# Reading the interface between a minibinder and ArsH

The target is ArsH, an arsenic resistance protein from Pseudomonadota; the sequence shown may be one domain of it. Its site combines a largely hydrophobic patch of helix and strand with surrounding loops that offer prolines and polar groups.

Target sequence: MPKESVLSDLPNILPDALHVPERSKLSAPESTHRPRILLLHGSLRKVSYSRLLTQEAARLLEHFGAETRIYDPAGLPLPDDAPIDHPKVQELRDLSLWSEGQVWTSPERHGAMTGVMKSQIDWIPLAMGAIRPTQGRTLAVMQVSGGSQSFNAVNQMRVLGRWMRMVTIPNQSSVASSTSTAV

Starting binder: GIRQEFNVAFIAEMLVVAVRLTQARSEEQIDAIERDTNEALAQMYNRSIAFLEETGDLELAAAVRRDSRRNARDFQEMARRARRALRRRQ

Backbone model:
Amino acid sequence: MPKESVLSDLPNILPDALHVPERSKLSAPESTHRPRILLLHGSLRKVSYSRLLTQEAARLLEHFGAETRIYDPAGLPLPDDAPIDHPKVQELRDLSLWSEGQVWTSPERHGAMTGVMKSQIDWIPLAMGAIRPTQGRTLAVMQVSGGSQSFNAVNQMRVLGRWMRMVTIPNQSSVASSTSTAV
Amino acid sequence: GIRQEFNVAFIAEMLVVAVRLTQARSEEQIDAIERDTNEALAQMYNRSIAFLEETGDLELAAAVRRDSRRNARDFQEMARRARRALRRRQ
């Protein structure tokens, strides 16, 4: 389906303010496939602002030419509580291998990323045989916070990204809401 | 707010561009990515600023203009790092 219809569906975007240049008139990179971006979010709640922000990011990424996959953390067991061959674990590891970049979006809870976010990251290994699933891959980090704006979750996710040898872009998002607690 | 929306859009663009830069195999490809990205960013911000100025949101327009200049500098540095990385591989 043509991507032109995606602009009308983007939440929180002012259609008149967002200009998309015609890609066919621009020089294309040598690569013959769209950048592959995996998006992780850190909430299992039915109403989750971090999931909504993740969905918005995915729509924008596709608008800018990426292929995206959003991992659903529902049903992912805690690390150490299931074998590596659990279907949800294998799905996450396969998506990690598929990805060329990732977006991590977490609520801030108790001054940190959520356990849901950390559990997903803990399942992604530094090595799978001769392959390094995260080394050298790009990362963007975002958070949502109840009350005042805070940066503890994004700062901690940057530390994790650096540990996993990812290259985190300098721009980040921290969305605060005085009326939204952990949504 | 609208600045948050532009910030997420810029993050999305920069992540796509960062992946493309890591995959570039020549300085000509990096030059093309840089040219295309600078043009896209300029069009996005200039149209958005014009819209905000036409609707009377002058303080927000000024803030978005400052964001655009900072973001352009960040992208220029990303492109420079990509060129250095390419040269080391060759």

The binder has 90 residues in three helices. Helix 1 lies across target L60, L61 and F64, helix 2 follows the target loop from D16 to P21, and helix 3 meets target I169 and N171.

Every structure and outcome here comes from computation, and none from a laboratory measurement. Each variant carries mutations in the binder and is compared with the reference, the best design so far.

## 1. E13L and R20Y

Which way does affinity move with E13L and R20Y?

Result: Upward, by prediction, and this variant becomes the reference. On helix 1, L13 keeps glutamate's contact with target F64, placing a nonpolar group against the ring. Y20 keeps arginine's contact with target P35 and adds L26, A28 and P29. Better hydrophobic matching is a plausible cause, though neither mutation is tested alone.

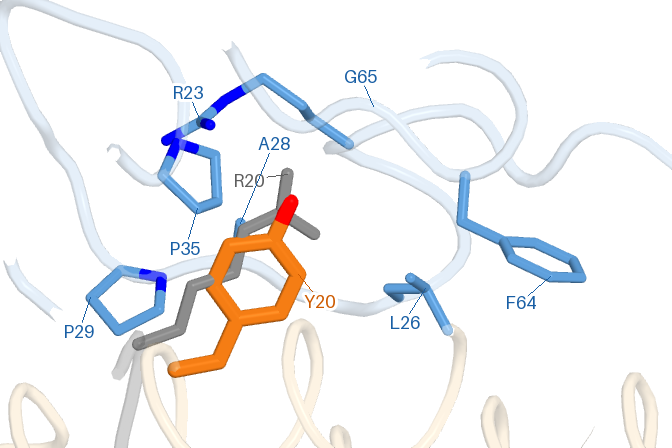
R20Y near target L26, A28, P29 and P35, with the old side chain gray, the new one orange and target residues blue. Here and below, any dashes link polar atoms that lie close in one sampled model; the discussion ignores those that don't recur across predictions.

## 2. L15Y and A24Y

Is it true that L15Y and A24Y leave binding unaffected?

Result: No, predicted binding drops sharply, and the reference stays. L15 on helix 1 nestles among target I37, L61, T138, L139 and A140, while binder loop residue A24 only grazes target P29. The variant cannot be placed reliably, so its contacts are unknown. Tyrosine may be too large and polar for the leucine's pocket.

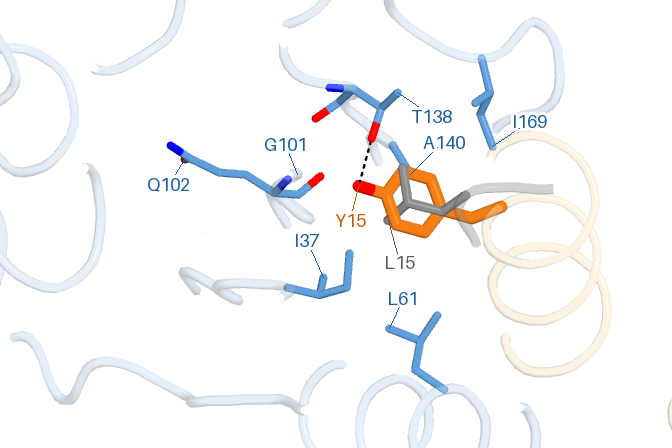
L15Y among target I37, L61, T138 and A140.

## 3. D36L and D74S

Is binding enhanced by D36L and D74S?

Result: Yes, it is predicted to be enhanced, and both mutations join the reference. On helix 2, L36 gives up aspartate's hydrogen bond to target S27 and rests against K25 as well as L26. On helix 3, S74 still touches target P170 and hydrogen-bonds to N171. Carboxylates are costly to bury, so removing either or both may explain the gain.

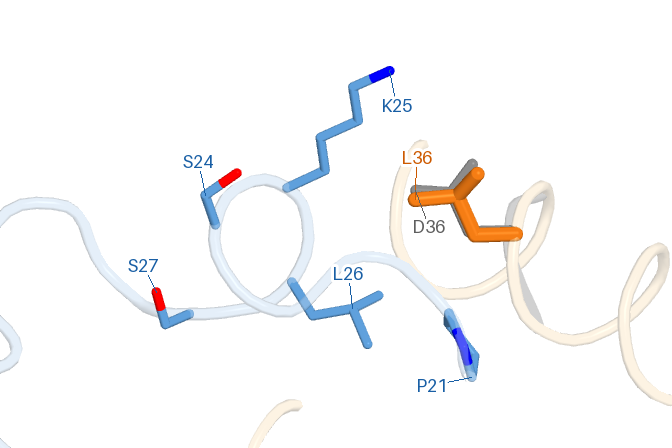
D36L beside target K25, L26 and S27.

## 4. L15A and Y20R

Plainly put, do L15A and Y20R help or harm?

Result: Neither, really; predicted binding is similar, and the reference stands. A15 only skims the pocket that leucine fills, while binder M14, V16 and A18 gain contacts nearby that may compensate. R20 keeps target P35, exchanging L26 and S27 for A28 and a hydrogen bond to the H33 backbone.

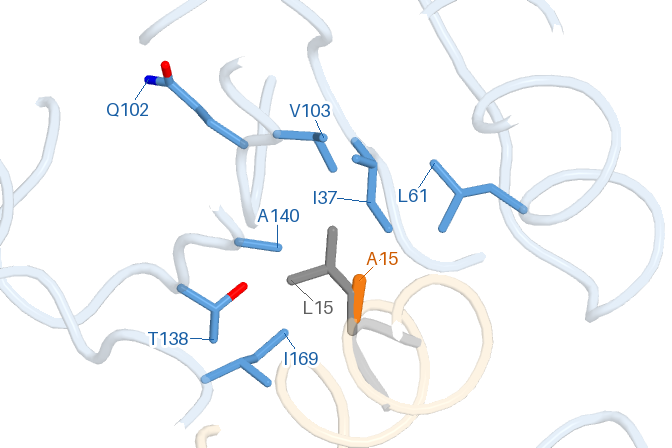
L15A among target I37, L61, T138 and I169.

## 5. A9I and V16Y

Suppose we swap in A9I and V16Y. Is that an upgrade?

Result: No, the prediction is more of a wash, and neither is kept. Both original helix 1 residues touch the target lightly. I9 now packs against target L10, I13, L18 and L60, and Y16 reaches target L26, P35 and F64, hydrogen-bonding to the F64 backbone. The contacts do not explain why this brings no gain.

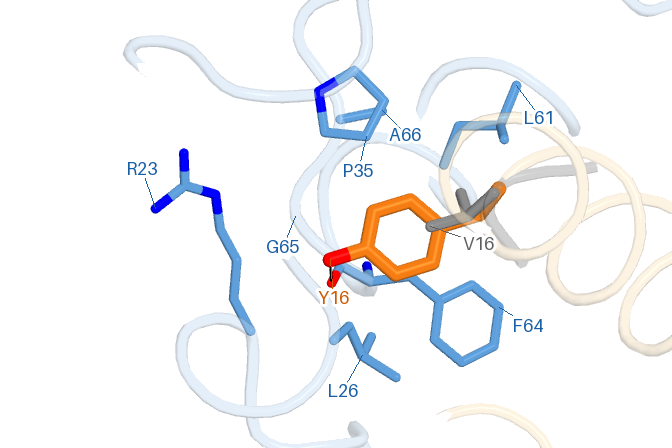
V16Y near target L26, P35, F64 and A66.

## 6. V19W and S74Y

Are V19W and S74Y worth making?

Result: Probably not; binding is predicted to fall, and the reference holds. W19 on helix 1 keeps valine's contacts with target P35 and E100 and hydrogen-bonds to E100, but binder Q23 loses its own bond there. Y74 leans on target P170 and N171 without serine's hydrogen bond. Either large ring may disturb a useful polar arrangement.

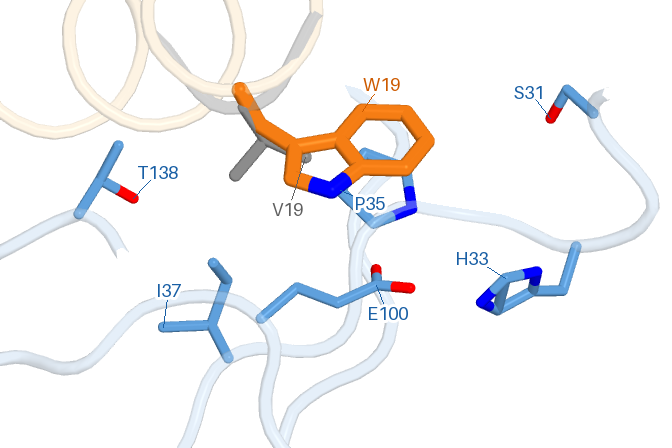
V19W beside target P35 and E100.

## 7. I2L and E5Q

In which direction do I2L and E5Q move affinity?

Result: Nowhere; computed affinity stays put, as does the reference. At the start of helix 1, L2 adds target I13 to the existing N12 contact. Q5 keeps target I13 and a hydrogen bond to the N12 backbone but loses L10 and P11. This end seems tolerant of conservative changes.

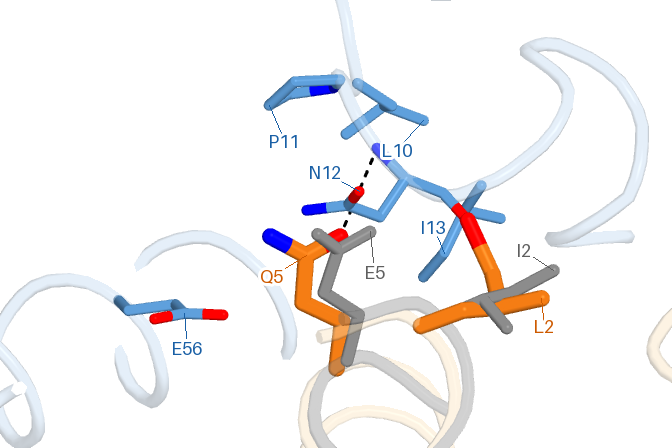
E5Q and I2L along target L10, P11, N12 and I13.

## 8. L36Q and N71Q

Would L36Q and N71Q leave binding as it is?

Result: No, binding is expected to drop, so both are set aside. Q36 still meets target K25 and L26, and Q71 on helix 3 still hydrogen-bonds to target N171, so these contacts do not explain the decline. Farther away, binder I2 and E5 lose contacts with target N12, perhaps reflecting a subtle change in seating.

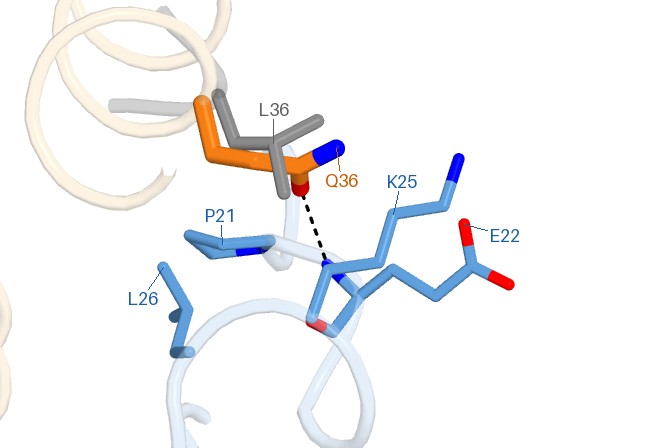
L36Q beside target K25 and L26.

## 9. Q4R and A9S

Does the variant with Q4R and A9S enhance binding?

Result: No, modelled binding is essentially unaltered, and the reference remains. On helix 1, Q4 only brushes target S173 and V175, whereas R4 forms a salt bridge with target E56. S9, like alanine, makes only glancing contact. A salt bridge often gains little more than it costs to strip water from its charges, which may apply here.

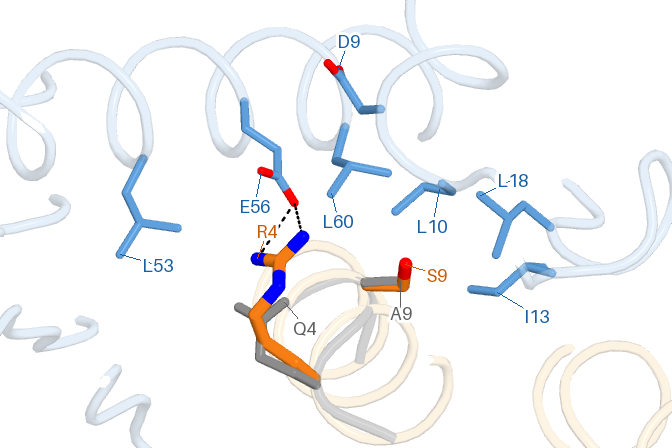
Q4R and A9S near target I13, E56 and L60.

## 10. I2Y and Q29T

Do I2Y and Q29T help binding or harm it?

Result: Neither, according to the prediction, so they are not carried forward. Y2 touches target I13 as well as N12. On helix 2, T29 trades glutamine's hydrogen bonds to the target L26 and S27 backbone for contact with target P29. Those bonds appear dispensable, possibly because water can replace them.

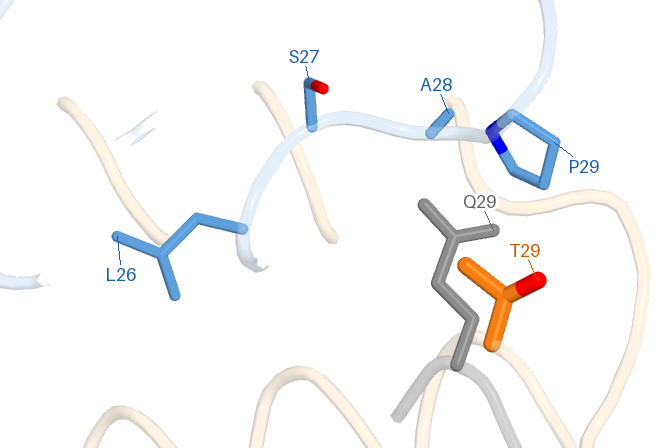
Q29T beside target L26, S27 and P29.

## 11. F6I and S74L

Suppose F6I and S74L go in. Would binding get an upgrade?

Result: No, predicted binding comes out about even, and the reference is unchanged. On helix 1, I6 touches target I13 more faintly than phenylalanine does. L74 lies against target P170 and N171 without serine's hydrogen bond, suggesting that this bond is not essential.

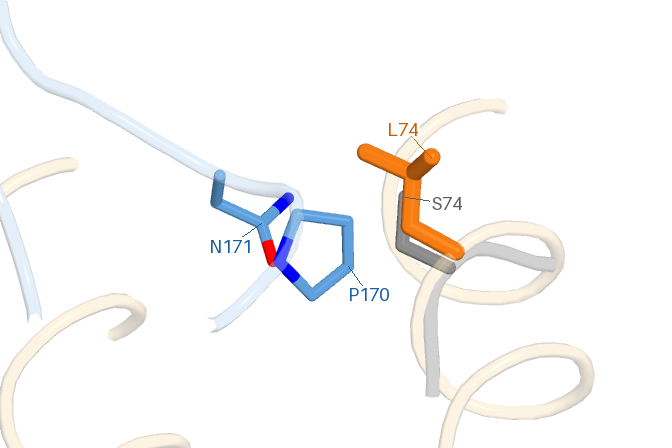
S74L against target P170 and N171.

## 12. M14Q and V19K

What about M14Q and V19K: are they worth it?

Result: Probably not; weaker binding is predicted, and neither is kept. On helix 1, M14 hardly reaches target I169, while Q14 packs there and hydrogen-bonds to N171. K19 keeps valine's partners and adds a salt bridge to target E100 and hydrogen bonds to H33. However, binder Q23 again loses its bond to target E100. The new polar contacts may not repay the cost of burying these groups.

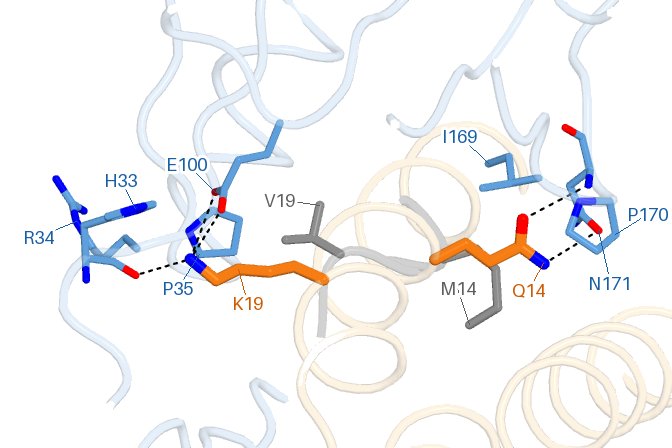
V19K and M14Q near target H33, P35, E100, I169 and N171.

## 13. N7L and F10N

Where does affinity go with N7L and F10N?

Result: Steeply downward, by prediction, and the reference stays. On helix 1, L7 touches target V175 but cannot make asparagine's hydrogen bond to the Q172 backbone. N10 replaces the ring lying on target N171 with an amide that hydrogen-bonds to N171, Q172 and S173. The whole binder shifts, suggesting that one or both original residues help set its position.

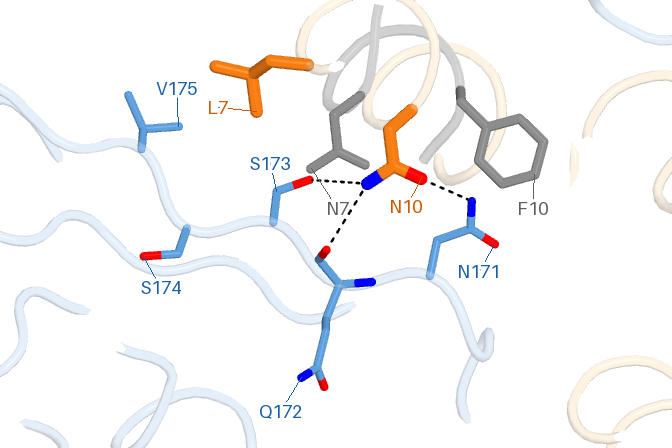
F10N and N7L along target N171, Q172, S173 and V175.

## 14. F6L and Y20R

Is it true that binding is unaffected by F6L and Y20R?

Result: Yes, it is predicted to be essentially unaffected, and the reference stands. L6 preserves the contact with target I13. R20 keeps target L26 and P35, loses S27, and hydrogen-bonds to S31 and the H33 backbone. Restoring arginine has now cost little in two pairings, hinting that E13L may matter more in variant 1.

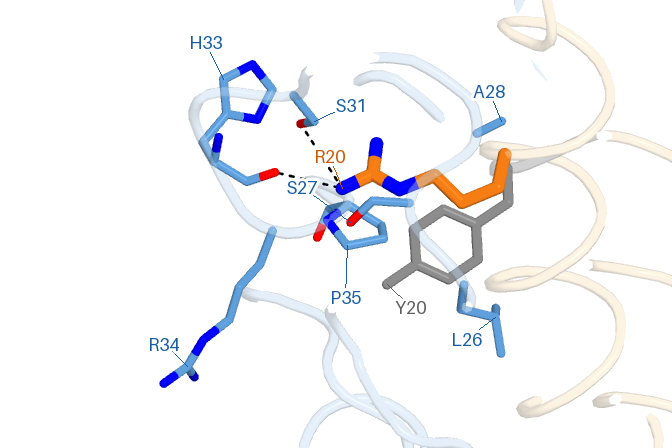
Y20R near target L26, S31, H33 and P35.

## 15. V16L and Q29H

Is binding enhanced with V16L and Q29H?

Result: No, computed binding is much the same, and neither is adopted. L16 turns valine's light touches on target P35, F64 and A66 into firmer packing. H29 keeps the hydrogen bond to the target L26 backbone, loses the one to S27, and rests on L26 and A28. Extra bulk at binder position 16 again brings no evident benefit.

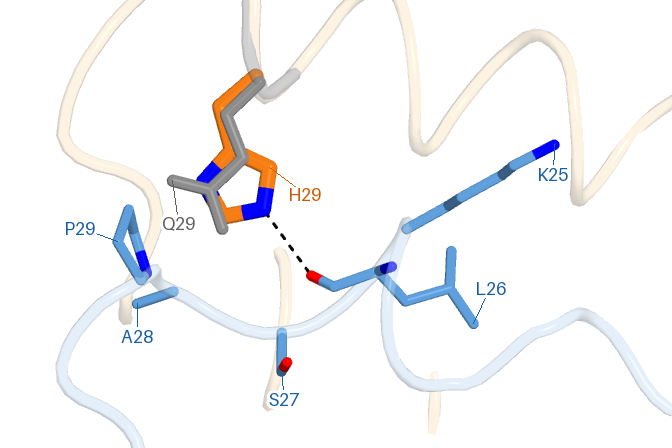
Q29H beside target L26, S27 and A28.

## 16. E5A and L36A

In plain terms, do E5A and L36A help or harm?

Result: Neither, really; predicted binding holds level, and the reference remains. A5 keeps only target I13, losing glutamate's contacts with L10, P11 and N12. A36 gives up leucine's packing on target K25 and L26 for faint contact. If position 36 contributes in variant 3, losing aspartate may count for more than gaining leucine.

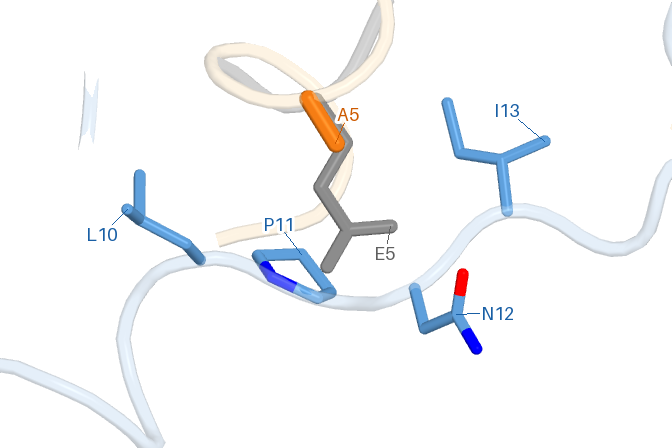
E5A beside target L10, P11, N12 and I13.

## The best design and what the target favors

Variant 3 is the best overall. It carries E13L, R20Y, D36L and D74S, has a confidently modelled interface, and is predicted to bind far better than the start.

Final binder: GIRQEFNVAFIALMLVVAVYLTQARSEEQIDAIERLTNEALAQMYNRSIAFLEETGDLELAAAVRRDSRRNARSFQEMARRARRALRRRQ

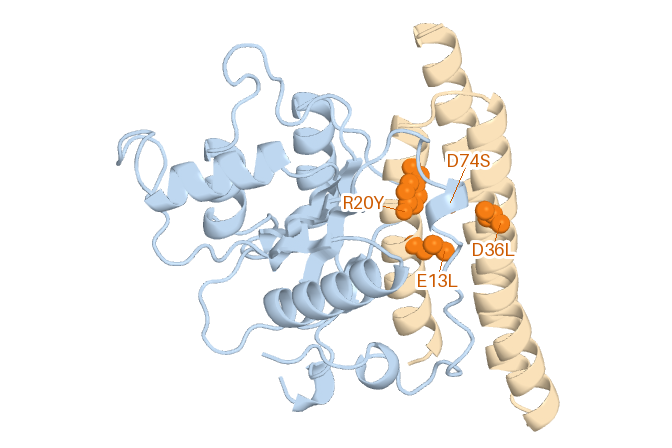
The final complex, with the target pale blue, the binder pale orange and side chains that differ from the start as orange spheres.

The predictions favor a hydrophobic face on helix 1, with binder V8, A12, L13 and L15 covering the patch around target L60, L61, F64 and I37. Because mutations come in pairs, preferences at single positions are inferences. Binder position 15 suits leucine and tolerates alanine, while position 19 seems to prefer compact, nonpolar valine, with Q23 bonded to target E100. Near target N171 and Q172, the favored arrangement is asparagine at binder positions 7 and 71 and phenylalanine at 10.

The favored designs also have uncharged residues in place of the acids at binder positions 13, 36 and 74. Positions 2, 4, 5, 6, 9, 16, 20 and 29 appear more permissive. The predictions argue against large rings at 15 or 19, against making 14 and 19 polar together, and against reversing the polar and nonpolar roles of 7 and 10. Additional contacts alone are no reason to expect tighter binding.